Mutations in a minibinder against a helix-hairpin-helix domain protein

The binder covers a patch made of helical residues and neighbouring loops on a helix-hairpin-helix domain-containing protein from the Terrabacteria group. It has 79 residues in three helices, with the second and third providing most of the contacts. All structures are computed, and the effect of each mutation is inferred from these predictions rather than measured.

Target sequence: MALPEQLPPPPQEDRVLDPRVNINTASAELLVTLPGIGPVLAERIIAYREEHGHFTALEDLLQVSGIGEKKLAALEDFIRVE

Starting binder sequence: SEERERELERLVEEVYEEASRARSEEELERIMNEAFRRLARIKERFAREPSEEARRLIARTLPKLILLKQFMRWRLARR

Backbone model:
């Protein structure tokens, strides 16, 4: 990896360096990089948040068709809810 | 494998170079969305021969791209 050894601090809203995917703002392109998430599930996640508003807890992902407890467990380390 | 690891390293290096040249948040967003599409395509290819190593390589690469985007957004905000 060719990134600088010491990165400068991010803007205020990104001051905590958190590489987890924000499920409420992630693009479809970003969502499909997550384990077990393909284009269909990515579209469903986006449709859910457009229809019902932002996810408020990780468990709300269980309301998305095709996401069960096994998929949620695989995602937990890679995502955050605002 | 070393070949898979080198491929992901090249992806990150190429994205770094491309993103460093972005002149607007809109341009950076386009570059980064393409980077995520490239990672997703690699993920799909690795899924054809699944292994724990391939899964870990994808999992390690995704945070690097997310942090890279955060860094480049910060640089643009300073302009």

Each mutant is made from, and compared with, the reference, which is the best design up to that point and initially the starting binder. Mutated positions always belong to the binder.

Per the model, leucine in place of Ile66 probably impairs recognition of the target severely. Ile66, in helix 3, rests on target Pro19 and Leu30. Leucine keeps both contacts and also reaches target Arg20, so lost contacts do not explain the result. The two side chains are equal in size but leucine branches farther from the backbone, which suggests a mismatch of shape.

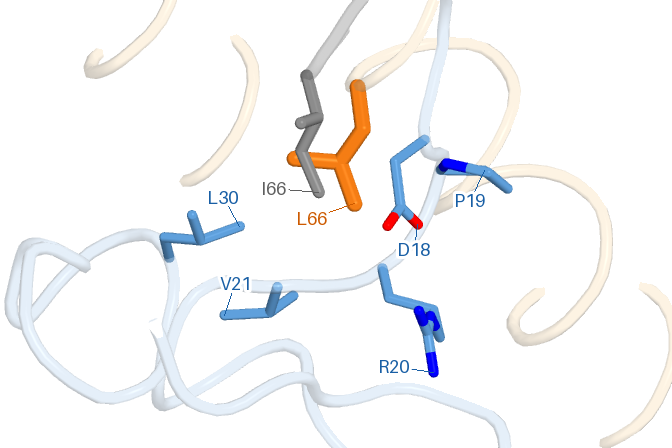
Leucine in place of Ile66 near target Pro19, Arg20 and Leu30, with the old side chain gray, the new one orange and the target's residues blue. Only one of the repeated predictions is pictured each time, with dashes for its possible hydrogen bonds; the text goes by what most predictions agree on, which may be fewer bonds.

With tyrosine in place of Phe36 and phenylalanine in place of Leu67, the complex is predicted to form less readily. Phe36, in helix 2, lies against target Glu29, Leu30 and Thr33, and tyrosine retains only the first two. In helix 3, position 67 trades target Pro19 for Leu7 and Leu17. Either the added hydroxyl or the bulkier side chain at 67 could be responsible.

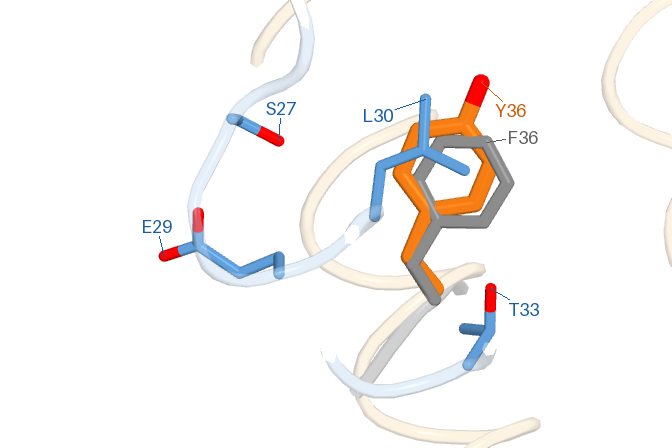
Tyrosine in place of Phe36, with target Glu29, Leu30 and Thr33.

The mutant with leucine in place of Phe36 and alanine in place of Leu57 is expected to bind far less strongly than the reference. The model cannot place it reliably on the target. Leu57, in helix 3, has no consistent target contact, so suspicion falls on removing the ring from target Glu29, Leu30 and Thr33, although alanine might also loosen the binder's own fold.

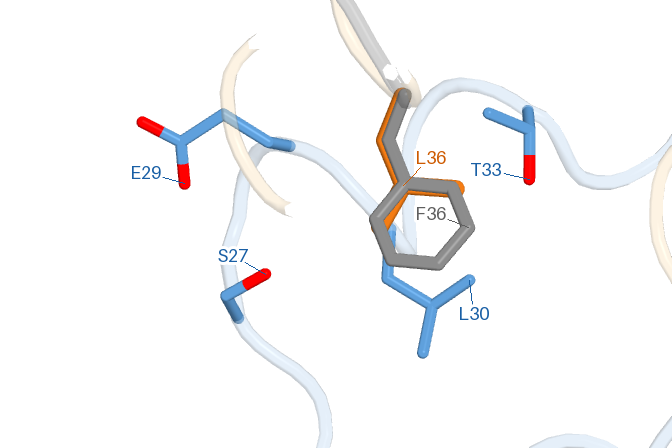
Leucine in place of Phe36, overlaid on the reference pose beside target Glu29, Leu30 and Thr33.

According to the model, glutamate in place of Arg41 probably enhances recognition. Neither side chain at this helix 2 position makes a lasting contact with the target. Elsewhere, binder Arg37 loses its packing and salt bridge with target Glu29, and binder Pro63 eases away from target Pro19. The contacts do not account for the gain, though glutamate might steady an arginine-rich stretch of helix. This mutant becomes the reference, and Glu41 is carried forward.

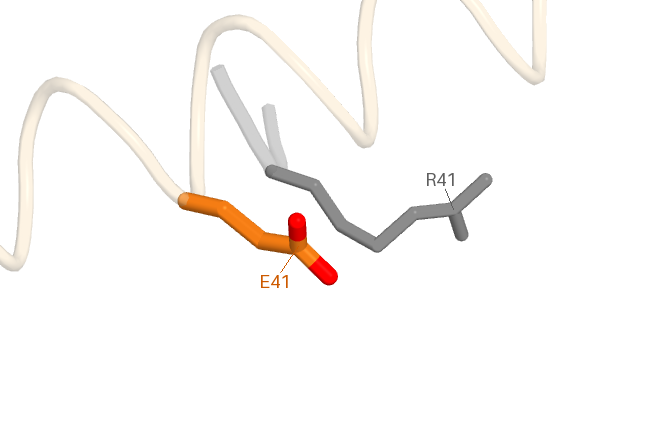
Glutamate in place of Arg41, with no target residue close enough to be drawn.

Upon introducing threonine in place of Lys43 and leucine in place of Ile58, the modelled complex forms much less readily, with no dependable binding orientation. Lys43 reaches from helix 2 to hydrogen-bond with the backbone of target Val32, Leu34 and Ile37, while Ile58, in helix 3, only grazes target Thr33. Threonine is too short to replace an amino group held among backbone carbonyls. That is the likelier cause, but neither mutation is tested alone.

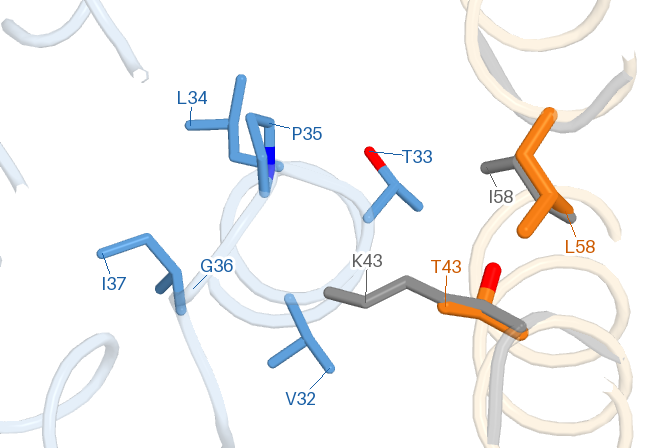
Threonine in place of Lys43 and leucine in place of Ile58, overlaid on the reference pose near target Val32, Thr33, Leu34 and Ile37.

The mutant carrying tyrosine in place of Phe71 is predicted to bind about as strongly as the reference. Phe71, in helix 3, has no persistent target contact in the current reference, whereas tyrosine settles against target Leu7. This contact near the target's N-terminus apparently adds little, and the mutation is not kept.

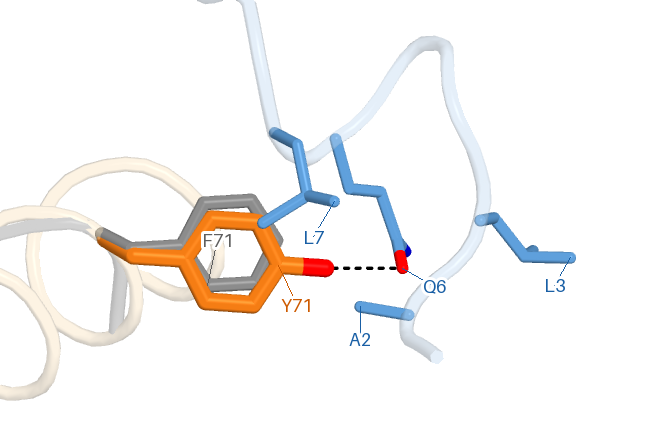
Tyrosine in place of Phe71 near target Leu3, Gln6 and Leu7, with the old binder overlaid on the new pose.

In the model, histidine in place of Phe36 probably impairs recognition severely. The packing against target Glu29, Leu30 and Thr33 gives way to an uncertain placement of the whole binder. This single mutation isolates position 36 and suggests that a flat ring is not enough, histidine being smaller and more polar than phenylalanine.

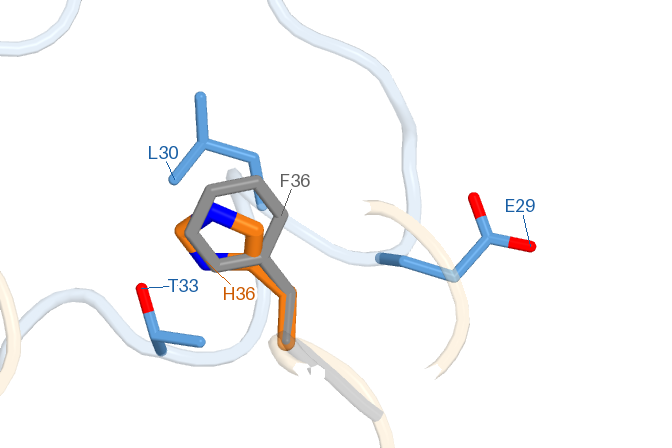
Histidine in place of Phe36, overlaid on the reference pose beside target Glu29, Leu30 and Thr33.

With arginine in place of Phe36, the complex is expected to form far less readily. Arginine could in principle pair with target Glu29, but no trustworthy arrangement emerges. A flexible, charged side chain is presumably a poor cover for target Leu30 and the nonpolar parts of its neighbours.

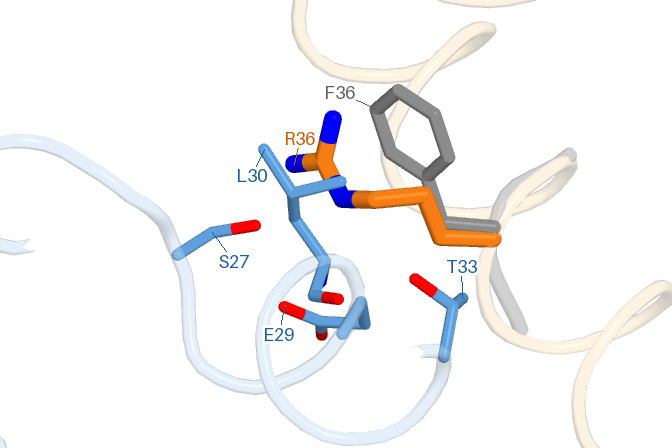
Arginine in place of Phe36, overlaid on the reference pose near target Ser27, Glu29, Leu30 and Thr33.

For the mutant with lysine in place of Leu67, predicted binding is much weaker than for the reference. Leu67 now sits against target Leu17 and Pro19. Lysine keeps only Pro19, and the binder shifts on the target. The likely cost is that of putting a charge where leucine covers a nonpolar part of the loop.

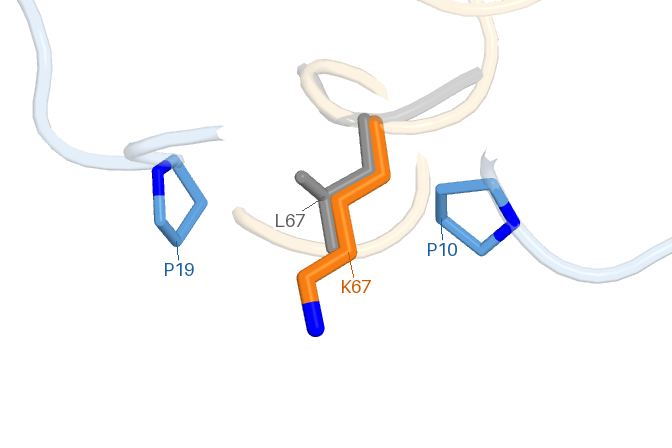
Lysine in place of Leu67 near target Pro10 and Pro19, with the old binder overlaid on the new pose.

Per the model, isoleucine in place of Leu39 together with glutamine in place of Arg78 probably harms recognition greatly. Position 39, in helix 2, touches target Thr33 before and after, and position 78, at the end of helix 3, has no stable contact with either side chain. The binder nonetheless moves, with its Phe36 leaving target Thr33 and its Phe71 meeting target Leu7. Altered branching at 39 may disturb the fit, but the two effects are not separated.

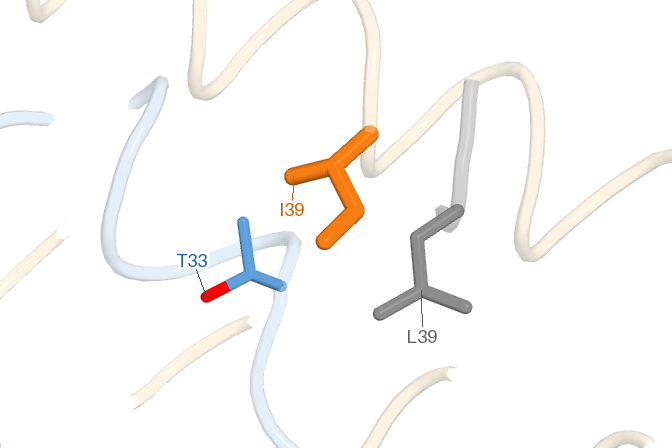
Isoleucine in place of Leu39, with target Thr33.

With isoleucine in place of Arg78, the modelled complex forms about as readily. Isoleucine just brushes target Leu7, where arginine has no regular partner, and binder Pro63 regains its packing on target Pro19. Arginine thus seems dispensable here, which points indirectly to position 39 in the preceding mutant. The reference is unchanged.

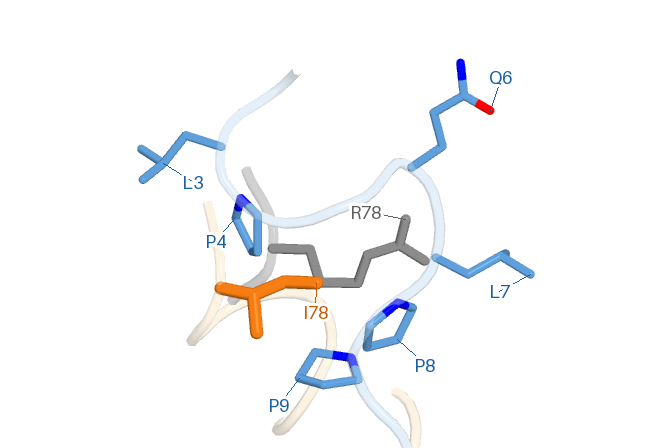
Isoleucine in place of Arg78, near target Gln6, Leu7 and Pro8.

The mutant combining glutamate in place of Arg37 with leucine in place of Ile66 is predicted to bind far less strongly, and its position on the target is unresolved. Arg37, in helix 2, is by now only in marginal contact with target Glu29, which a glutamate might repel. However, leucine at 66, beside target Pro19 and Leu30, is already very damaging alone in the starting design, so the cost of the charge reversal is unknown.

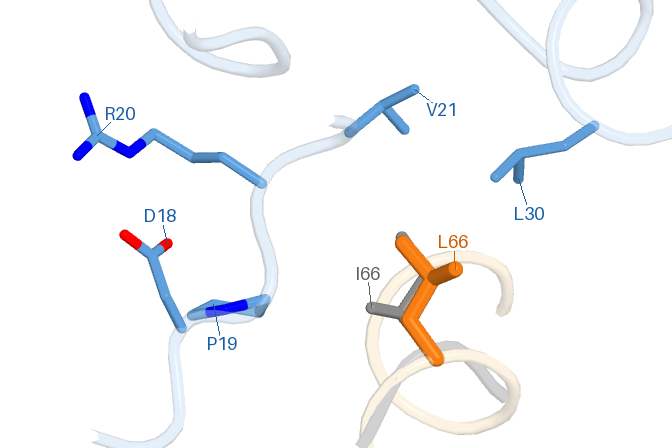
Leucine in place of Ile66, overlaid on the reference pose near target Pro19, Arg20 and Leu30.

According to the model, isoleucine in place of Phe36 with tryptophan in place of Gln70 probably impairs recognition severely. No reliable complex is obtained. Gln70, in helix 3, lies on target Leu17 and hydrogen-bonds to the backbone of target Asp18, an arrangement that a bulky indole is unlikely to reproduce. The ring over target Glu29, Leu30 and Thr33 is removed as well, and either loss might suffice.

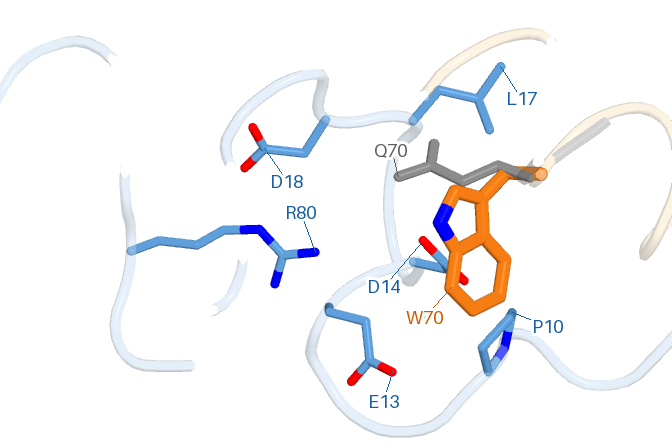
Tryptophan in place of Gln70, overlaid on the reference pose near target Leu17, Asp18 and Arg80.

Upon introducing valine in place of Ile66 and tyrosine in place of Phe71, the complex is predicted to form more readily. Valine keeps target Pro19 but gives up Leu30, and Tyr71 lightly touches target Leu17. The binder shifts, and its Leu67 gains a contact with target Asp18. Because Tyr71 alone makes little difference, the gain probably involves valine, alone or in combination. Its shorter side chain may let helix 3 sit better on the loop. Both mutations pass into the new reference.

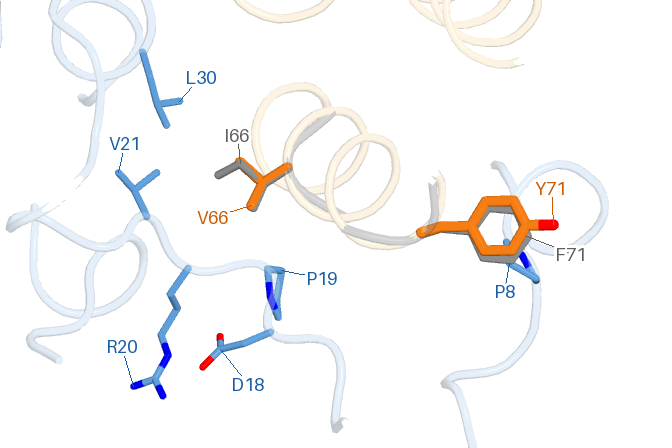
Valine in place of Ile66 and tyrosine in place of Phe71 near target Asp18, Pro19 and Leu30, with the old binder overlaid on the new pose.

The mutant with tryptophan in place of Tyr16 and leucine in place of Val66 is expected to bind much less strongly than the reference. In helix 1, a faint contact between Tyr16 and target Gln6 disappears. Leucine again extends beyond target Pro19 to Arg20 and Leu30, while binder Leu67 loses target Asp18. Tryptophan's share is unknown, but the pattern fits leucine wedging helix 3 out of its preferred position.

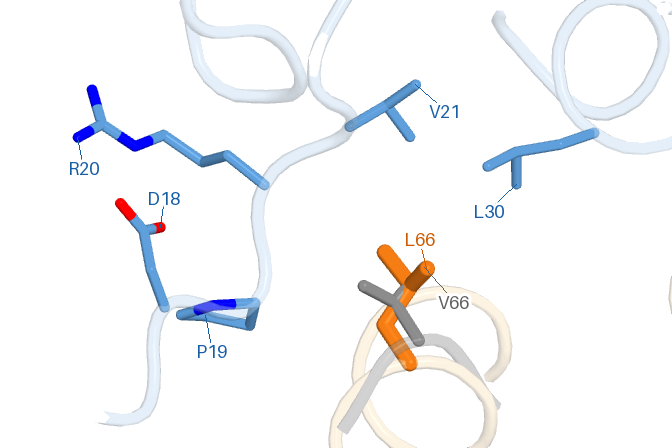
Leucine in place of Val66, with target Asp18, Pro19, Arg20 and Leu30.

In the model, threonine in place of Phe36 with threonine in place of Arg78 probably weakens recognition greatly, and the binder has no well-defined placement. In this reference Phe36 covers target Glu29 and Leu30, which a small polar side chain can hardly do. Position 78 lacks a steady partner and tolerates isoleucine, so the change at 36 is the more plausible cause.

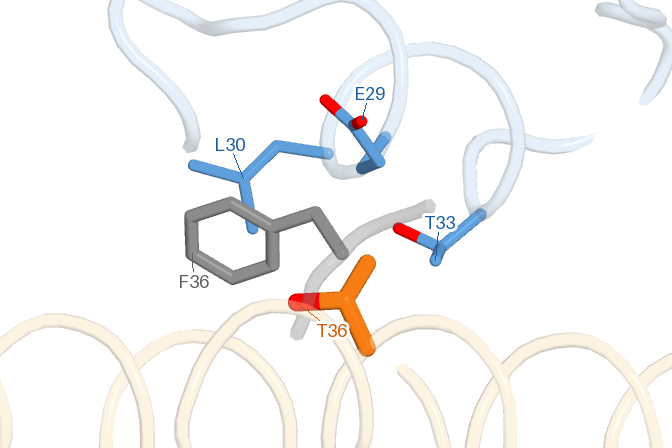
Threonine in place of Phe36, with target Glu29, Leu30 and Thr33.

With alanine in place of Pro63, the complex is predicted to form about as readily. Both residues only skim target Pro19 from helix 3. Alanine generally suits a helix better than proline, but no advantage shows here and the mutation is not adopted.

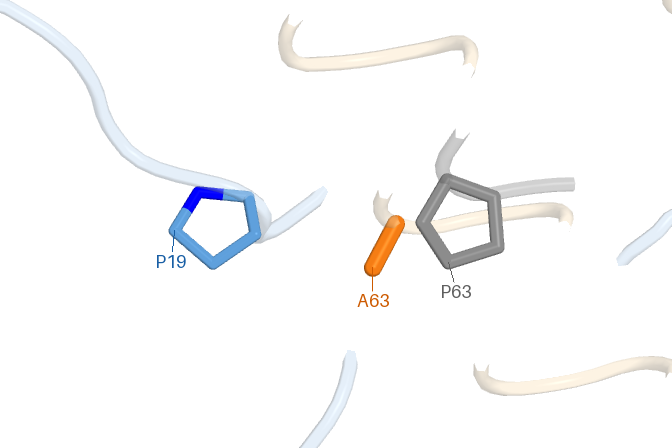
Alanine in place of Pro63, with target Pro19.

The best design overall carries glutamate in place of Arg41, valine in place of Ile66 and tyrosine in place of Phe71. Its interface is modelled with confidence, and it is predicted to bind far better than the starting binder.

Final binder sequence: SEERERELERLVEEVYEEASRARSEEELERIMNEAFRRLAEIKERFAREPSEEARRLIARTLPKLVLLKQYMRWRLARR

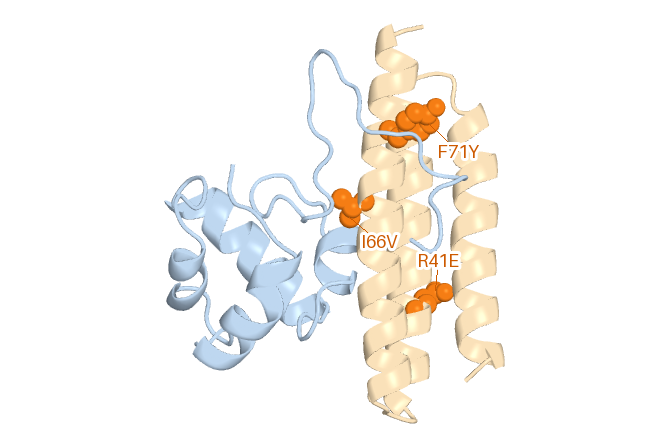
The final complex, with the target pale blue, the binder pale orange and side chains that differ from the start as orange spheres.

From binder helix 2, the predictions favor phenylalanine at 36 over target Glu29 and Leu30. Every mutant that replaces it fares worse, with histidine and arginine each doing so alone. They also favor keeping the long, positively charged Lys43 against the backbone of target Val32, Leu34 and Ile37, and Leu39 on target Thr33, though that evidence comes from paired mutations. Binder Asn33 hydrogen-bonds to target Ser27, and binder Ala40, Ala59 and Leu62 add nonpolar packing on target Val32, Phe78 and Thr33 with Leu34, respectively. These four binder positions are untested.

Against the target loop from Leu17 to Pro19, the predictions favor a compact beta-branched residue such as valine at binder position 66, nonpolar leucine at 67 and, less certainly, glutamine at 70 for its backbone hydrogen bond. Away from the interface they prefer glutamate to arginine at 41, while positions 63, 71 and 78 each tolerate some change. The clearest things to avoid are polar or charged replacements for Phe36, lysine at 67, and leucine at 66, whose extra contacts come with weaker predicted binding.